A tyrosine at the end of a glycine-rich loop, between a strand and a helix, marks this site on a nuclear transport factor 2 family protein from Mycolicibacterium goodii. The binder is a 70-residue minibinder. All structures and binding changes described here are computational predictions rather than experimental observations.

Target sequence: MTIEQSKTAAVEANRVDQLLAKREIHDVMLAYLRGADRLDADLIEFAYHPDAVDDHGGYEFRGRGIGKALVPLLRDLFTSTFHFLGNHHIELDGTVAYSEAYVLGYYTAVDDKGDYLLIRALRYIDEFSLHDGRWKIARRRIIREWDRIDRNQERPEDRPYQVAKRNRHDISYERGVSS

Starting binder sequence: NSEGIKEVTFPMKIDPDDPDEPDLELRANPNTPPETLALLEKLIELAGGEPRQPTPEEMELIKAIVKPYL

Predicted starting complex, target first:
Amino acid sequence: MTIEQSKTAAVEANRVDQLLAKREIHDVMLAYLRGADRLDADLIEFAYHPDAVDDHGGYEFRGRGIGKALVPLLRDLFTSTFHFLGNHHIELDGTVAYSEAYVLGYYTAVDDKGDYLLIRALRYIDEFSLHDGRWKIARRRIIREWDRIDRNQERPEDRPYQVAKRNRHDISYERGVSS
Amino acid sequence: NSEGIKEVTFPMKIDPDDPDEPDLELRANPNTPPETLALLEKLIELAGGEPRQPTPEEMELIKAIVKPYL
């Protein structure tokens, strides 16, 4: 291997390492959002550093157990949640990473006026840190770009679909092994 | 506040299976609106200061605090 070939191999290995780090950070974001939508506290807890700060603008959580706190809140406040992850910008800086994620949230709920749909356009501004060989959220700040409530109660005619569940019995947890 | 209560923080126990875990904190920050801050202060007064699992009444206050932002 020549010196020029060795330099090219080192550059490619560094790019692979960066790709793997960014993929892991993206997977942590997906774990959080799935955990919120499936009410899976373990997925949410997995996403956070033990000393993480989760700042929603008007309040924040700090410490261990954010997922265990969020699950009952999400369950009680909403009849369903649906988070769609869009644009995801990630900048790596050694053992720290800076993440900006665009999230559309669709929430169904009931209040004294009846059923409603809440739509939120959000940006999750996250600092990740490498902790015990894993990327985790160390600090989260959530920006609300806009939101709206839709109280249209008309529903399409019922059609047979698989039923979504807000627990680990959702079919997304099934695997095609043993009966 | 002239007393030095600079941190409006509600500590709680979330994991009953790990009594040595640090508390989870629900806190105000500089952007917390006055109405949300009032609810958090009411929550802290109701709880009495010792970290524990929130009561149902405390959970209703927590829901009111977080719902606009969750």

Edits are always to the binder. Each mutant is made from, and compared with, the template, meaning the best design up to that point.

## Mutant 1

Under Glu25 to Gln and Asn31 to Asp, predicted affinity moves downward. Binder position 25, on the second strand, keeps its backbone hydrogen bond to target Arg62, and loop position 31 still only grazes target Gly57. Binder Arg27, however, loses its salt bridge to target Glu60, an indirect change that may explain the decline.

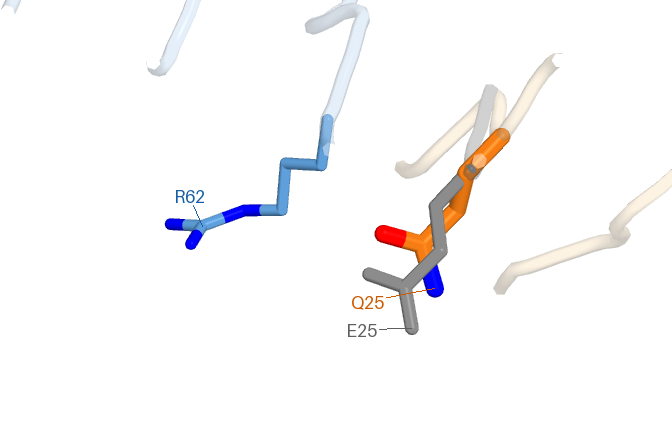
Glu25 to Gln beside target Arg62, with the old side chain gray, the new one orange and the target blue. These views use one predicted model apiece and draw its polar contacts as dashes; the discussion ignores those that don't recur across predictions.

## Mutant 2

The variant with Lys63 to Phe and Ile65 to Phe is predicted to associate far less readily than the template. In the binder's second helix, Lys63 lies against target Asp76 and Leu77, forming a salt bridge with the aspartate, while Ile65 brushes target Tyr59. Phenylalanine cannot supply that charge pair, but the mutant cannot be placed reliably, so its contacts are unknown.

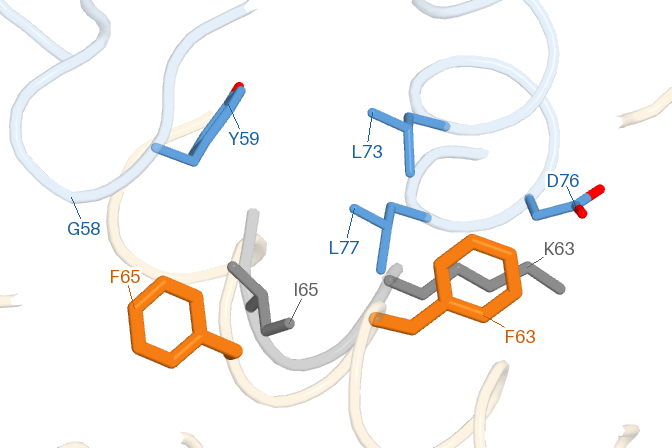
Lys63 to Phe and Ile65 to Phe, with target Tyr59, Asp76 and Leu77.

## Mutant 3

For the binder carrying Asn29 to Thr and Ile44 to Val, modelled association is favored over the template. In a binder loop, Asn29 hydrogen-bonds to target Asp55. Threonine instead bonds to the backbone of target Gly57 and rests against Tyr59 and Glu60, while binder Asn31 settles onto the same glycine. Threonine's combination of hydroxyl and methyl groups plausibly drives the gain, since position 44 in the first helix makes no lasting contact, though neither edit is tested alone. Both are carried forward.

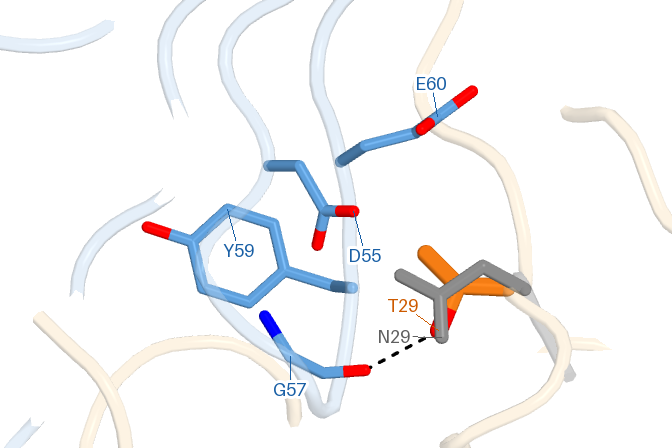
Asn29 to Thr among target Asp55, Gly57, Tyr59 and Glu60.

## Mutant 4

Predicted binding, given Leu24 to Thr and Thr36 to Leu, drops sharply. On the binder's second strand, Leu24 covers target Phe61 and the stretch from Gly63 to Ile66. Threonine adds a hydrogen bond to the target Gly65 backbone but packs only against that glycine and Phe61, suggesting that the bond cannot replace the lost nonpolar coverage. Position 36, in the binder's first helix, gives up a marginal contact with target Gly58.

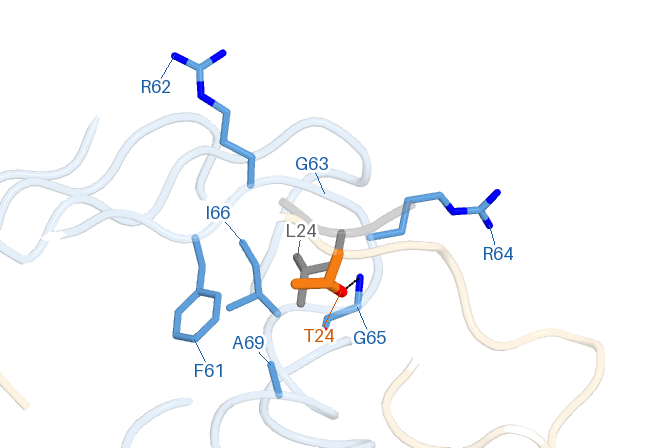
Leu24 to Thr beside target Phe61, Gly65 and Ile66.

## Mutant 5

The prediction for Thr29 to Tyr and Thr36 to Ser is that binding is far down. Tyrosine loses threonine's hydrogen bond and packing and merely skims target Gly57, while binder Ser36 has no stable partner. The binder shifts, and its Asp15 loses a salt bridge to target Lys68. The ring is probably too bulky to sit so close to the target loop.

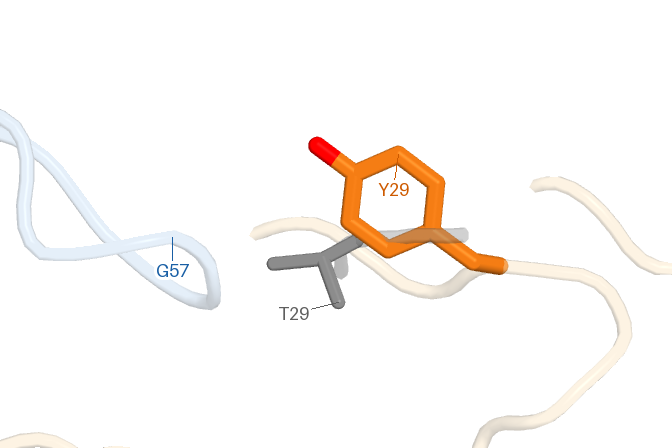
Thr29 to Tyr near target Gly57, with the old binder laid onto the new pose.

## Mutant 6

Under Leu24 to Gln and Leu70 to Asn, computed affinity moves steeply downward. Glutamine bonds to the backbone of target Arg62 and Arg64 but retains packing only with Phe61. At the binder's C-terminus, asparagine loses leucine's contacts with target Leu73 and Leu74 and its backbone hydrogen bond to target Arg120. Both edits put an amide where hydrophobic packing was, so either could be responsible.

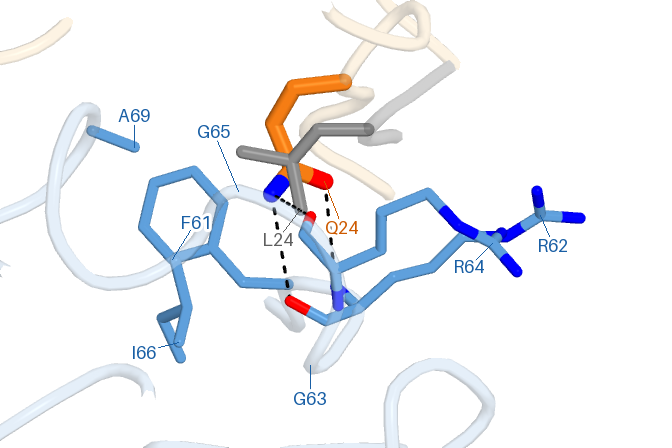
Leu24 to Gln beside target Phe61, Arg62 and Arg64.

## Mutant 7

The variant with Ile14 to Val and Arg52 to His is expected to associate more readily than the template. Binder loop residue Ile14 leans on target Lys68; valine keeps that contact and adds target Gly65, and binder Met12 comes against target Phe61. Loop position 52 holds no persistent contact before or after. The shorter valine may let its loop seat more closely, although its effect is not isolated. Both edits enter the template.

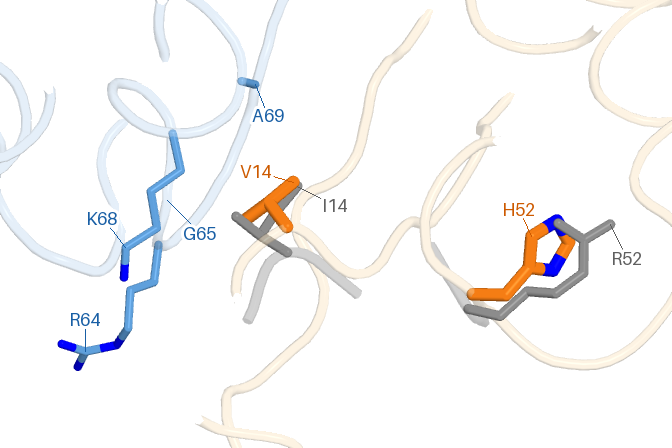
Ile14 to Val and Arg52 to His, with target Gly65 and Lys68.

## Mutant 8

For the binder carrying Pro22 to Val and Thr29 to Ser, predicted association is strongly disfavored relative to the template. Serine still touches target Glu60 but loses Tyr59 and the hydrogen bond to Gly57, so threonine's methyl group may both pack and orient the hydroxyl. Replacing binder Pro22 removes only a faint contact with target Arg64, but could also loosen the binder loop.

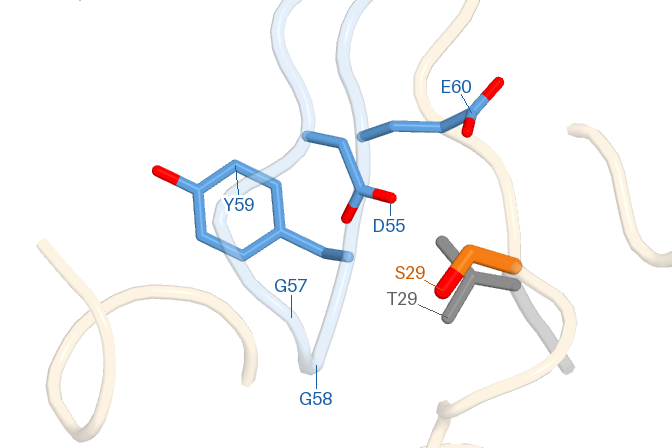
Thr29 to Ser among target Gly57, Tyr59 and Glu60.

## Mutant 9

Modelled binding, given Arg27 to Lys and Lys63 to Asp, drops. On the binder's second strand, Lys27 keeps the backbone hydrogen bond to target Glu60 but not arginine's salt bridge, despite having the same charge. Binder Asp63 still meets target Asp76 and Leu77, but replaces a salt bridge with neighboring negative charges. Poorer electrostatics at either site is a likely cause.

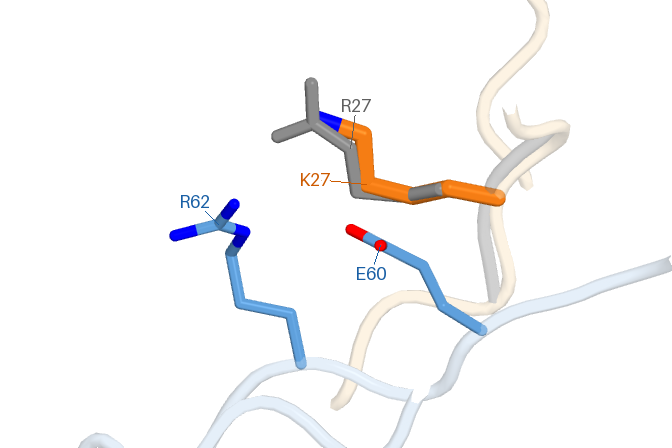
Arg27 to Lys beside target Glu60 and Arg62.

## Mutant 10

For Glu25 to Lys and Thr29 to Asp, the computed result is that binding is down. Aspartate holds none of threonine's contacts, perhaps because its charge is unwelcome near target Asp55 and Glu60. The binder moves, and the backbone at its position 25 pairs with target Glu60 instead of Arg62, suggesting a slipped strand register.

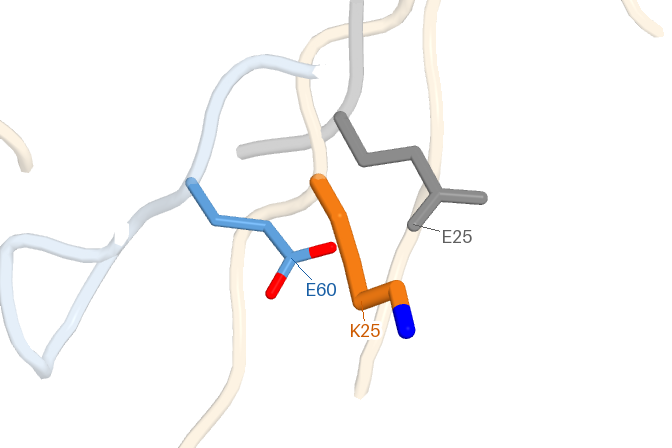
Glu25 to Lys near target Glu60, with the old binder laid onto the new pose.

## Mutant 11

Under Val14 to Gln and Thr32 to Ile, expected affinity moves markedly downward. Glutamine keeps valine's contact with target Lys68 but loses Gly65, and binder Met12 leaves target Phe61. At binder loop position 32, isoleucine still rests on target Gly58 but has no hydroxyl to bond to its backbone. Binder Thr29 picks up hydrogen bonds to that glycine, apparently without making up the losses.

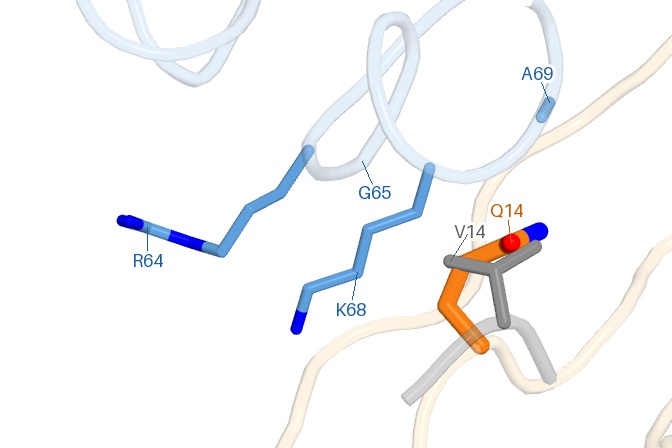
Val14 to Gln beside target Gly65 and Lys68.

## Mutant 12

The variant with Val14 to Arg and Arg27 to Val is predicted to associate much less readily than the template. Binder Arg14 gives up target Gly65 and Lys68, possibly repelled by the lysine. Binder Val27 preserves the backbone pairing with target Glu60 but neither packs against it nor forms a salt bridge. A new bridge from binder Glu7 to target Arg62 does not appear to compensate.

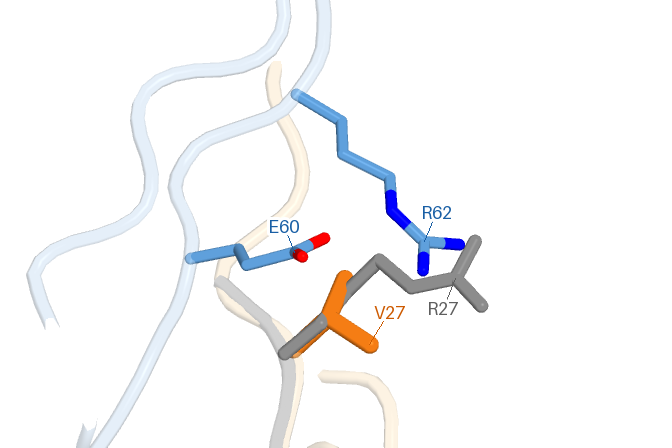
Arg27 to Val beside target Glu60 and Arg62.

## Mutant 13

For the binder carrying Asp23 to Pro and Leu70 to Ile, computed association is favored over the template. The terminal isoleucine keeps leucine's contacts with target Leu73, Leu74 and Arg120, and also reaches Phe78 and the target's own Leu70. Its different branching seems to fit this hydrophobic patch better. Proline drops a glancing contact with target Arg62 but may stiffen the binder loop, so the credit could be shared. Both edits are retained.

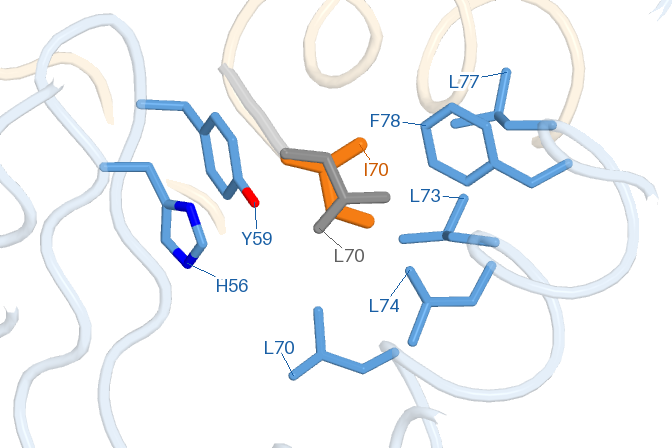
Binder Leu70 to Ile among target Leu70, Leu73, Leu74 and Phe78.

## Mutant 14

Predicted binding, given Pro22 to Tyr and Ile70 to His, drops steeply. In the template, Pro22 has no regular partner, whereas Ile70 occupies the hydrophobic patch around target Leu74 and Phe78. Polar histidine would plausibly suit that patch poorly, but the modelled complex is too uncertain to show new contacts.

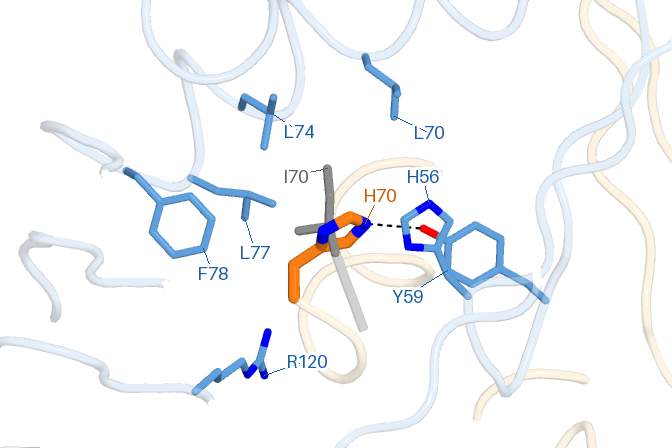
Ile70 to His, with target Leu74, Phe78 and Arg120.

## Mutant 15

The prediction for Arg27 to Met and Ile70 to Val is that binding is down. Methionine preserves arginine's backbone bond and its packing against target Glu60 and Arg62, but lacks the charge for a salt bridge. Valine keeps the backbone bond to target Arg120 yet reaches only Phe78 in the patch, suggesting that it is too short.

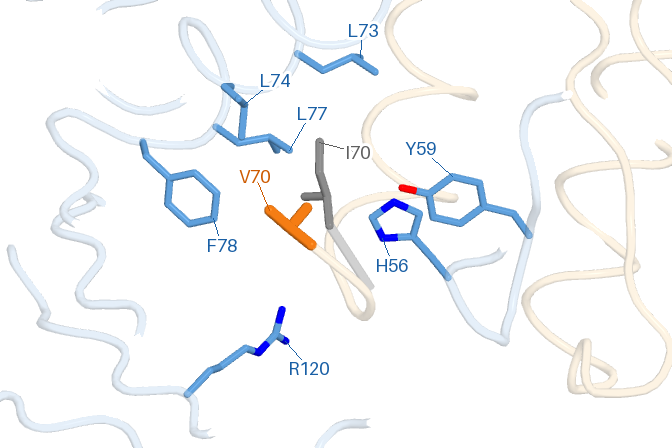
Ile70 to Val among target Leu73, Leu74, Phe78 and Arg120.

## Mutant 16

Under Glu21 to Phe and Ile65 to Leu, modelled affinity hardly moves. Binder loop residue Glu21 lies against target Arg64, and phenylalanine extends the contact to Gly65 and Lys68. Binder Val14 meanwhile loses target Gly65, which may cancel the gain. Leucine, like the isoleucine it replaces, only brushes target Tyr59. Neither edit is kept.

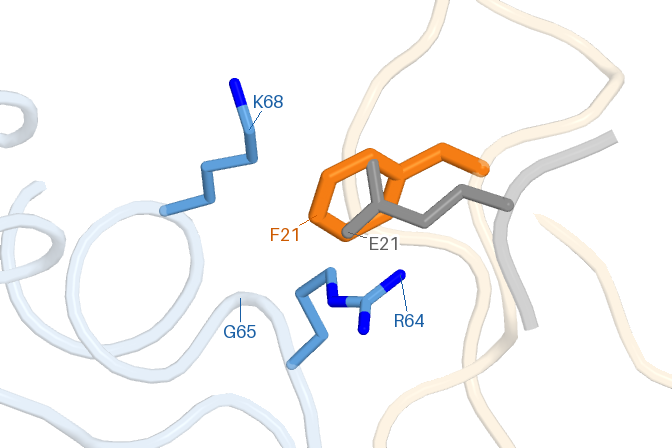
Glu21 to Phe beside target Arg64, Gly65 and Lys68.

## Final design and preferences of the site

The best design is mutant 13, which is predicted to bind far better than the start. It carries Ile14 to Val, Asp23 to Pro, Asn29 to Thr, Ile44 to Val, Arg52 to His and Leu70 to Ile.

Final binder sequence: NSEGIKEVTFPMKVDPDDPDEPPLELRATPNTPPETLALLEKLVELAGGEPHQPTPEEMELIKAIVKPYI

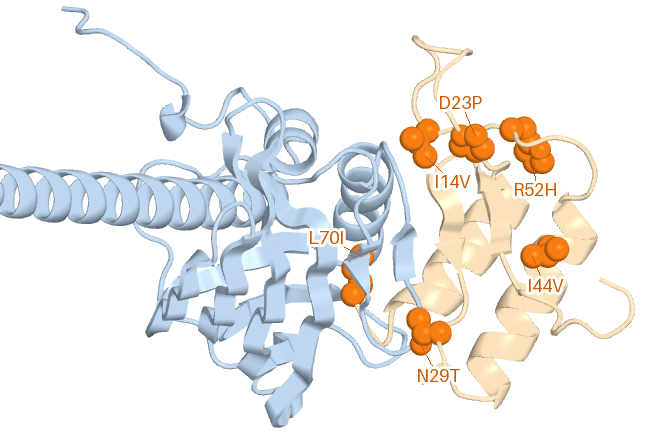
The final complex, with the target pale blue, the binder pale orange and side chains that differ from the start as orange spheres.

Because the edits come in pairs, single-position preferences are inferences. The predictions favor a binder strand whose backbone at positions 25 and 27 pairs with target Arg62 and Glu60, with leucine at 24 covering target Phe61 and Ile66 and arginine at 27 bridging to target Glu60. They favor compact branched side chains nearby: valine at 14 against target Gly65 and Lys68, and threonines at 29 and 32 bonding to the backbone of target Gly57 and Gly58. Along the target helix, they favor a positive charge at binder position 63 facing target Asp76, and a terminal isoleucine filling the leucine-rich patch beside target Phe78.

The predictions argue against polar replacements at binder positions 14, 24 and 70, a shorter side chain at 70, loss of the salt bridges at 27 and 63, and bulky, acidic or smaller substitutes for threonine at 29.